# Reading a nanobody interface, mutation by mutation

The starting design is a 124-residue nanobody set against a YCII-related domain-containing protein from Actinomycetes.

Target: MRFLLMHRLDESASEAWNPSPEFVARMGGLVEDWINRGILITAEGVHPSAKGARVRKEHGAAVSATDGPFTEAKEVIGGFVLINAADRAEAVAHAAQYADLFDAVEVEVRQVVEFEDLPA

Starting binder: QVQLVESGGGLVQPGGSLRLSCAASGFRFSLYTMNWVRQPPGKGLEWVSAIFFFFGATYYADSVEGRFTIIRDNDKKMVYLQMTSLKTEDTAVYYCARVPYVLTEDSLHGFDPEGQGTQVTVSS

The predicted pose of the binder on its target:
């Protein structure tokens, strides 16, 4: 099974997009371990919300776009990891290892829909 | 098979500039922090610079900060080291390295460069 691990950070935290050398070392070690064990499918970090936008479609309204920064949001997307895991419990255990790299983070763990899960 | 091929070294005068290149293959380049290390004549390895794989944060040894710039191009699987204001102390063989983290003195003791390196000689 594949699982999306999406992490969210407080952009006001000084280290959010300026990680320490220790964080870089720990993240690199985890990524290498996950590659070697076949856990990691891919990973990407994203820039702060100032370089982003929201596109919204509400019922009965035209599509709208709002440029960042997302100053109303407590936390914003910082990146994602796509992993292999046998079940949700294993994916959560991997997500806990990932989350432990950060001083503060929320990691949302979601199972990816497989082709076999779709209606004929 | 992992391959790192360094190039762009040469003989320059103090105050000169060089750009080193590292061509990478055989691994998932975009998922690795990339480093430059160097070996001065008759000395052990010294860490120079690193570029993180997540959004490209950069790190430099105190001795090169403000003079050297590390750049990566994930599409071309290239790492560069733009060197300016070169000093005689910068004379070394330069290697790129795909270790998962910024190298420490302890991790450098056990580190074997994967490429042949490129010679930089700074002399008057």

Numbering runs sequentially along each chain, without an antibody scheme. The binder's F52, F53, F54 and F55 cover a largely nonpolar target surface that includes W17, P19, M27 and G45. Binder P100 and Y101 lie along a target helix, while binder R28 and L31 meet the region around target L40.

All structures and binding outcomes here are computed, not measured. Each variant is compared with the baseline, the best design so far.

## 1. R28Y, F55Y, Y59K

Q: Binder R28 hydrogen-bonds to the backbone of target L40 and I41, F55 touches target W17 and P19, and Y59 bonds to the P19 backbone. Would ordering R28Y, F55Y and Y59K give us a better binder?

A: No, a far worse one is predicted. No reliable pose emerges, though lost backbone hydrogen bonds may contribute.

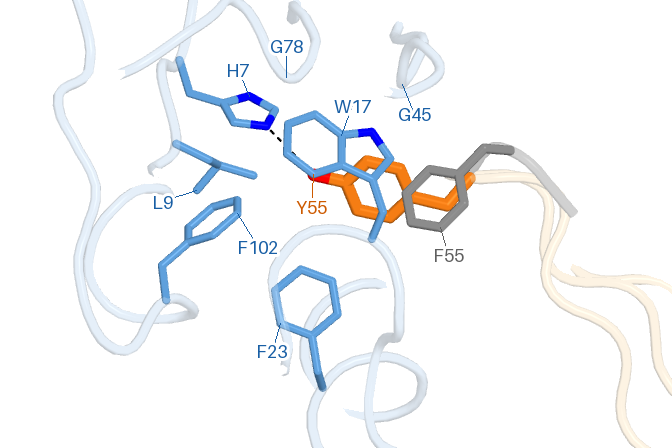
F55Y, old side chain gray and new orange, with target residues including W17, F23 and G78 in blue. Here and below, any dashes link polar atoms that lie close in one sampled model; the description keeps to bonds found in a majority of the models.

## 2. Y32R, F52Y, F55I, R98N

Q: Binder Y32 touches target I35, F52 covers target P19, F23, V24 and M27, F55 meets target W17 and P19, and R98 grazes target E32. Do Y32R, F52Y, F55I and R98N help, hurt or do nothing?

A: They hurt predicted binding. R32 gains a salt bridge to target E32 and I55 reaches target G45, but Y52 loses target F23 and M27. The lost packing may outweigh the gains.

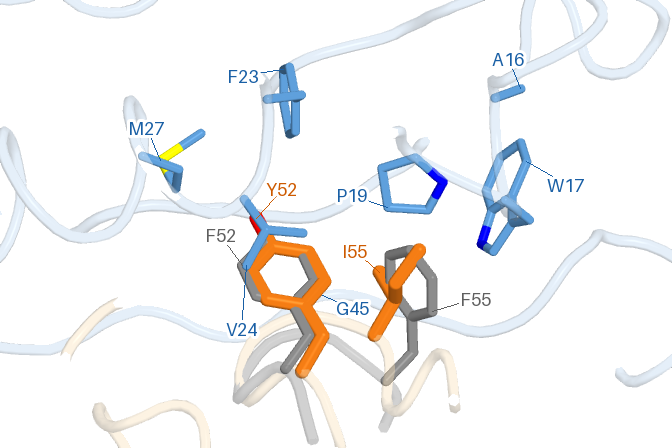
F55I and F52Y beside target W17, P19, F23 and M27.

## 3. Y32K, F52M, F53I, F54L

Q: Binder Y32 rests against target I35, while F52, F53 and F54 gather around target M27. Would you keep or drop Y32K, F52M, F53I and F54L?

A: Drop them; modelled binding suffers badly. The binder has no dependable placement, perhaps because so much aromatic surface disappears at once.

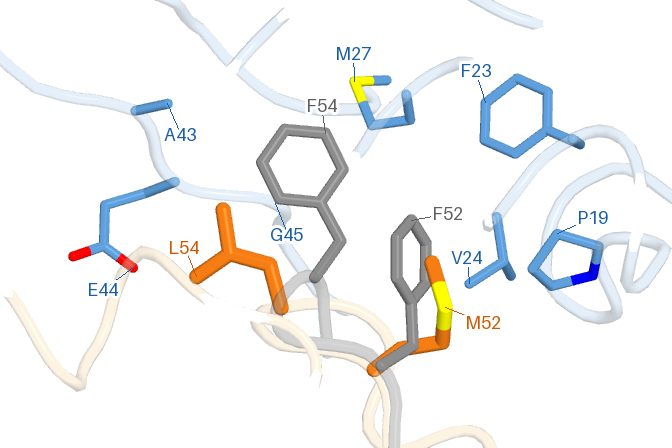
F54L and F52M laid onto the earlier design's pose, near target F23, M27 and G45.

## 4. F52I, F54Y, Y59L

Q: Binder F52 and Y59 share target P19 and V24, and F54 contacts target H7, M27 and A43 through G45. Would F52I, F54Y and Y59L make a better binder?

A: No, the prediction is far worse. Without a trustworthy pose, we cannot say which mutation does the damage.

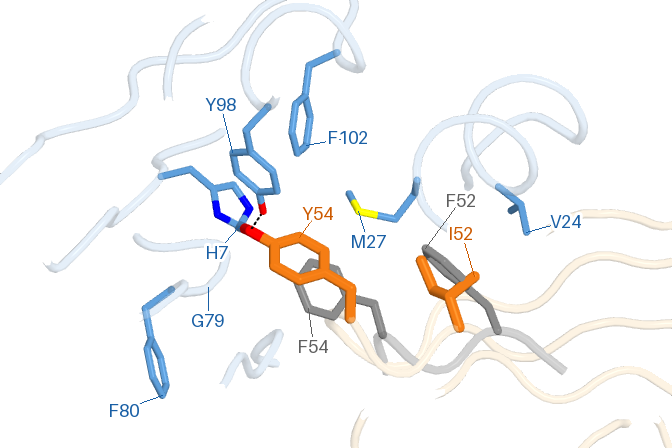
F54Y and F52I with target H7, V24, M27 and Y98.

## 5. Y101F

Q: Binder Y101 leans on target A25. How would you rate Y101F: helpful, harmful or neutral?

A: Neutral in the prediction, so the baseline stays. F101 touches target P21 and V24 instead, and the hydroxyl appears dispensable.

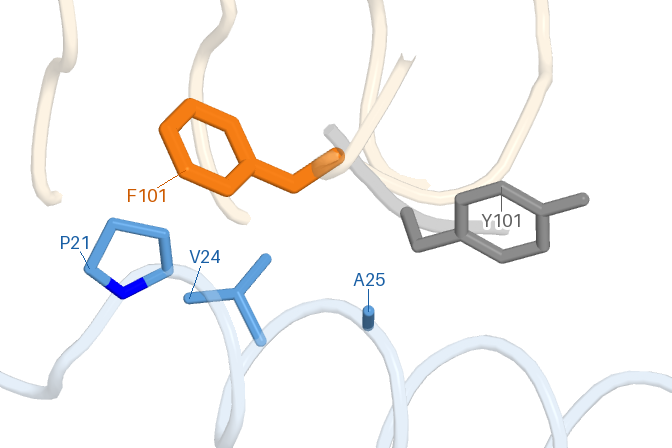
Y101F beside target P21, V24 and A25.

## 6. F54K

Q: Binder F54 sits among target H7, M27 and A43 through G45. Keep F54K or drop it?

A: Drop it; computed binding falls sharply, with no credible pose. Although target E44 is close, a charged amine probably costs too much to bury here.

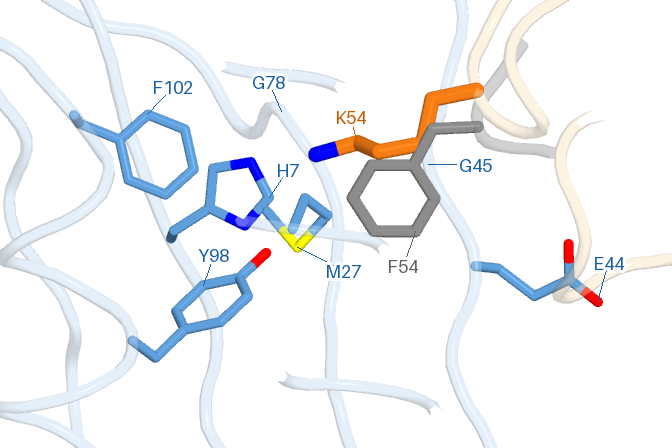
F54K with target H7, M27, E44 and G45.

## 7. F55W

Q: Binder F55 lies against target W17 and P19. Would ordering F55W get us a better binder?

A: Yes, a better one is predicted, and it becomes the baseline. W55 keeps those contacts, adds target F23 and G45, and hydrogen-bonds to the backbone of target G78. The indole likely helps by filling more space and supplying an NH donor that phenylalanine lacks.

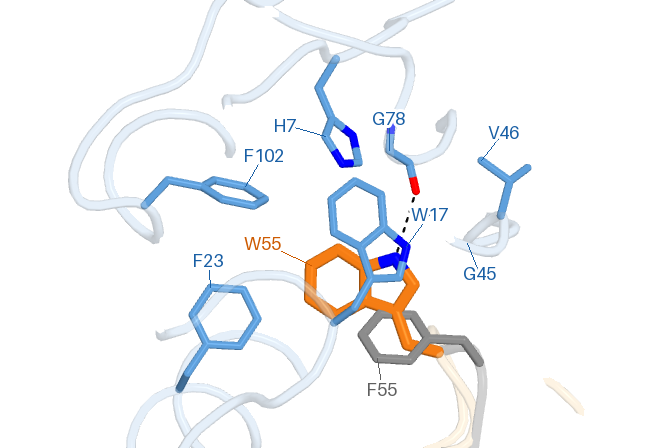
F55W among target W17, F23, G45 and G78.

## 8. Y32N, W55L, Y101M, V102I

Q: In this baseline, binder Y32 bonds to target E32, W55 bonds to target G78, and Y101 and V102 touch target A25 and V24 respectively. Are Y32N, W55L, Y101M and V102I helpful, harmful or neutral?

A: Harmful, by the prediction. I102 adds target P21, but N32 has no lasting partner and L55 gives up target F23 and G78. Losing the indole is a plausible cause, though it is not isolated.

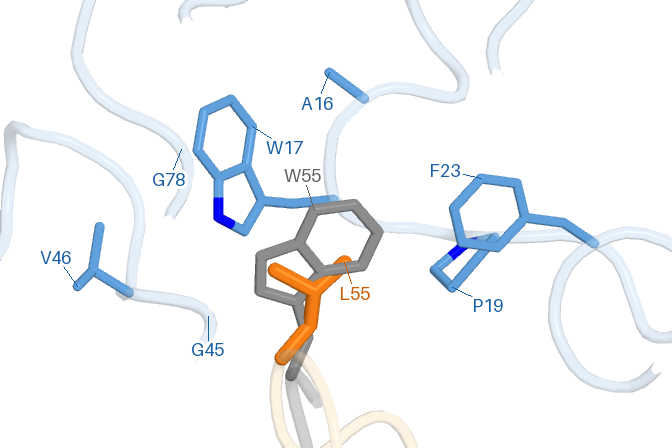
W55L near target W17, P19, F23 and G78.

## 9. P100F

Q: Binder P100 rests on target G28. Would you keep P100F?

A: Either way; predicted binding hardly shifts, and the baseline retains proline. F100 extends along the target helix to V31, E32 and I35, so added contacts alone do not ensure a gain.

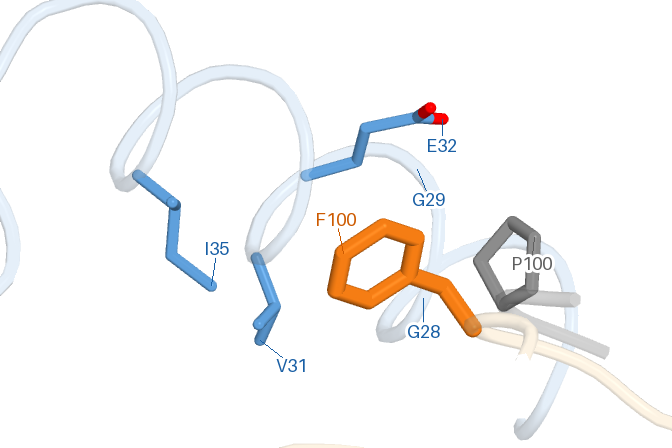
P100F beside target G28, V31, E32 and I35.

## 10. F52W

Q: Binder F52 nestles against target P19, F23, V24 and M27. Would F52W give a better binder?

A: No, a much worse one is expected. W52 keeps the same partners, but binder F54 loses target M27 and binder W55 loses target F23. The larger ring may push its neighbours out of place.

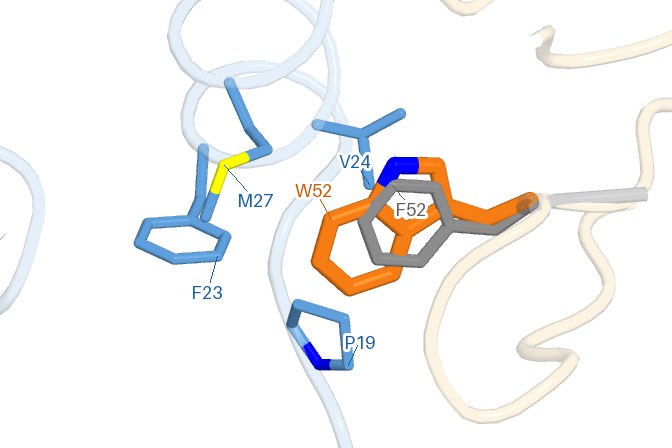
F52W against target P19, F23, V24 and M27.

## 11. F52V, F53V, W55N

Q: Binder F52 and F53 share target M27, while W55 spans target W17, F23 and G78. How do you rate F52V, F53V and W55N?

A: They hurt modelled binding severely. No convincing pose remains, probably because these small side chains cannot cover the nonpolar surface.

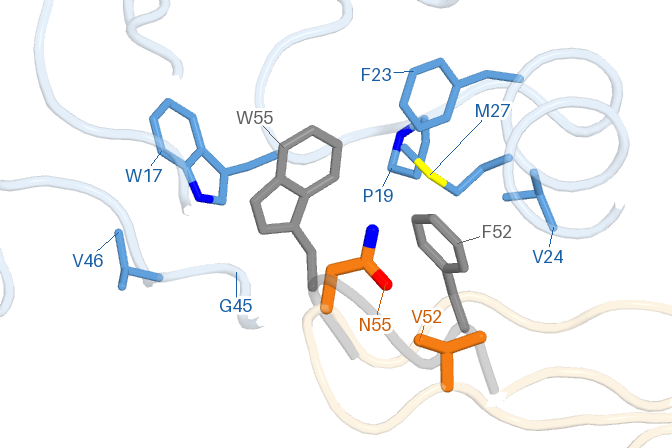
W55N and F52V with target W17, P19, F23 and M27.

## 12. F54M, P100F, Y101G, V102I

Q: Binder F54 touches target H7, M27 and A43 through G45, while P100, Y101 and V102 meet target G28, A25 and V24 respectively. Keep or drop F54M, P100F, Y101G and V102I?

A: Keep them; predicted binding improves, and all four enter the baseline. M54 retains target H7, M27 and a backbone hydrogen bond with G45. F100 covers target G28, V31, E32 and I35, G101 only brushes target V24, and I102 adds target P21. Since P100F alone is neutral, the gain likely comes from the other mutations or the combination.

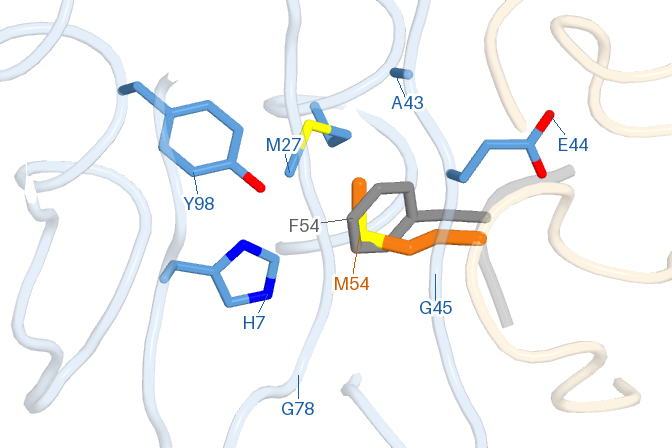
F54M among target H7, M27 and G45.

## 13. S30R, T33N, A57S

Q: Binder S30 skims target E44, T33 skims target V24, and A57 lightly meets target W17 through P19. Would ordering S30R, T33N and A57S improve on the baseline?

A: Yes, the prediction is better, and all three carry forward. R30 forms a salt bridge with target E44, while N33 and S57 remain marginal. The charge pair is the likeliest explanation, but no variant tests it alone.

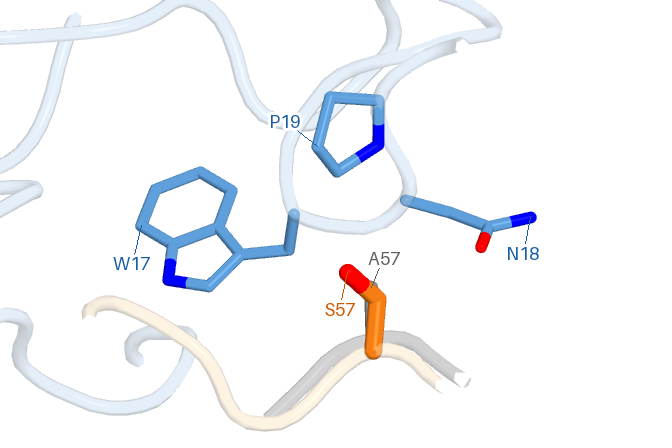
A57S beside target W17, N18 and P19.

## 14. L31I, F100P, H109N, D112A

Q: Binder L31 touches target L40, F100 follows the target helix, and H109 and D112 have no consistent target partners. Do L31I, F100P, H109N and D112A help, hurt or neither?

A: They hurt computed binding. I31 adds target V31 and I35, but P100 reaches only target G28, and binder W55 loses target H7 and F102. Those losses may explain the decline.

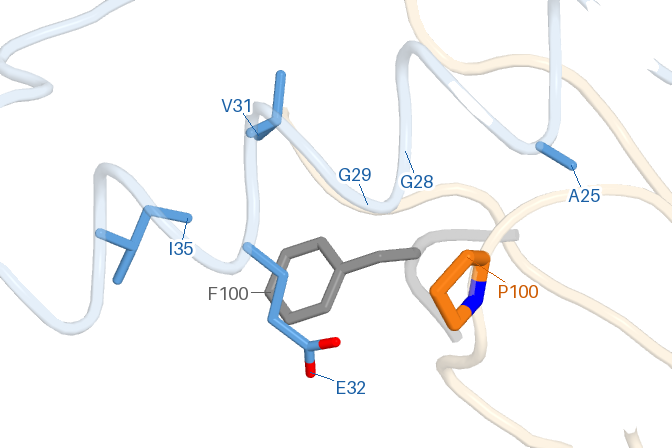
F100P near target G28, V31, E32 and I35.

## 15. F52H, Y59I, F100N

Q: Binder F52 covers target P19, F23, V24 and M27, Y59 bonds to target P19, and F100 lines the helix. Would you keep F52H, Y59I and F100N?

A: Drop them; predicted binding suffers greatly. H52 makes only glancing contact, I59 lacks the hydrogen bond, and N100 retains just target E32. Polar replacements probably suit these nonpolar patches poorly.

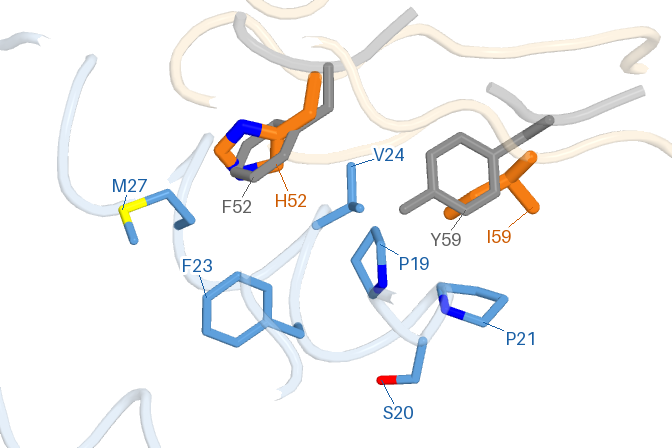
Y59I and F52H with target P19, P21, V24 and M27.

## 16. R30Y, L31W, Y59W

Q: Binder R30 pairs with target E44, L31 touches target L40, and Y59 bonds to target P19. Would R30Y, L31W and Y59W yield a better binder?

A: No, a far worse one is predicted. W31 adds target I35, I41 and T42, but Y30 trades the salt bridge for a hydrogen bond, and W59 loses the backbone bond. Extra bulk seems a poor substitute for well-placed polar groups.

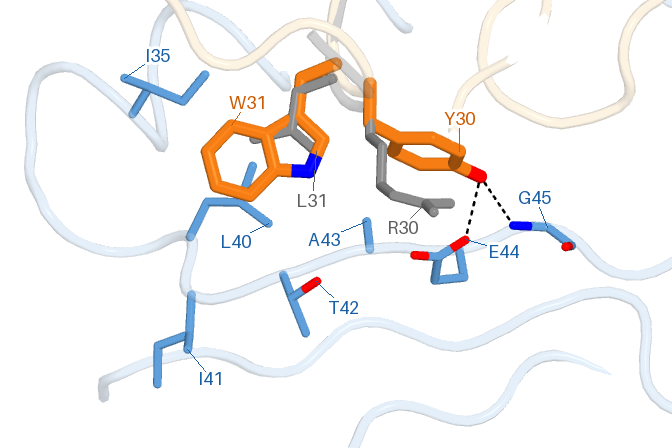
L31W and R30Y beside target I35, L40 and E44.

## 17. F100I

Q: Binder F100 lies across target G28, V31, E32 and I35. Is F100I helpful, harmful or neutral?

A: Very harmful to modelled binding. I100 holds no stable contact, suggesting that its short, branched side chain cannot reach over the helix as the ring does. Contacts alone do not explain why proline is better tolerated.

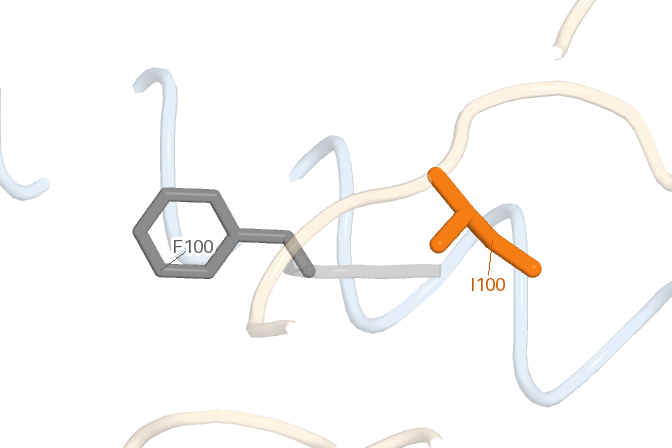
F100I, with the old binder laid onto the new pose and no target residue close enough to draw.

## 18. R28N, F52I, W55I, Y59W

Q: Binder R28, W55 and Y59 bond to the target backbone at I41, G78 and P19 respectively, and F52 covers the patch around target F23. Keep or drop R28N, F52I, W55I and Y59W?

A: Drop them; expected binding falls steeply. Those hydrogen bonds vanish, I52 keeps only target V24, and I55 only target W17 and P19. Both polar and packing losses probably contribute.

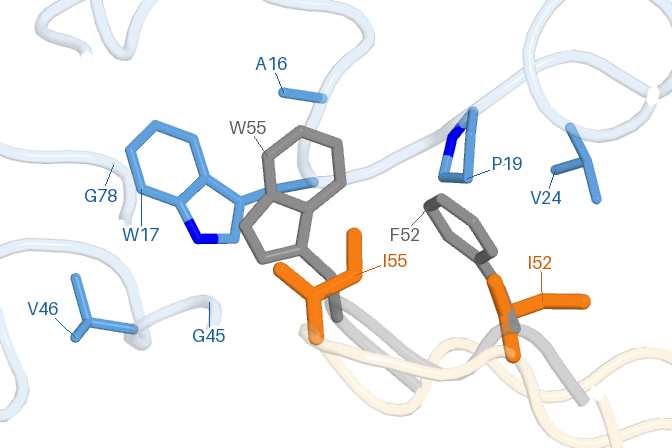
W55I and F52I near target W17, P19, V24 and G78.

## What this target wants

The best design is variant 13, predicted to bind far better than the start. It carries S30R, T33N, F54M, F55W, A57S, P100F, Y101G and V102I.

Final binder: QVQLVESGGGLVQPGGSLRLSCAASGFRFRLYNMNWVRQPPGKGLEWVSAIFFMWGSTYYADSVEGRFTIIRDNDKKMVYLQMTSLKTEDTAVYYCARVFGILTEDSLHGFDPEGQGTQVTVSS

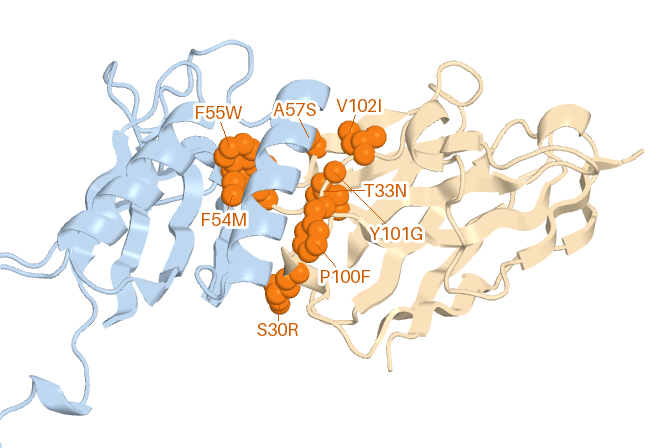
The final complex, target pale blue and binder pale orange, with side chains that differ from the start as orange spheres.

The predictions favor a closely fitted hydrophobic core at binder positions 52 to 55. Phenylalanine suits 52, where tryptophan fares much worse, whereas tryptophan suits 55, where it can bond to target G78. Position 54 accepts phenylalanine or methionine. F53 covers target M27 and V31, though it is never tested alone.

Along the target helix, the predictions favor phenylalanine at binder 100 in the final setting, while 101 can do without a ring. Around the edge, grouped mutations suggest keeping binder R30 for target E44, and binder R28 and Y59 for their bonds to the target backbone.

The changes to avoid, by these predictions, are lysine at binder 54, isoleucine at 100, replacing F52, and swapping several core aromatics for small or polar side chains.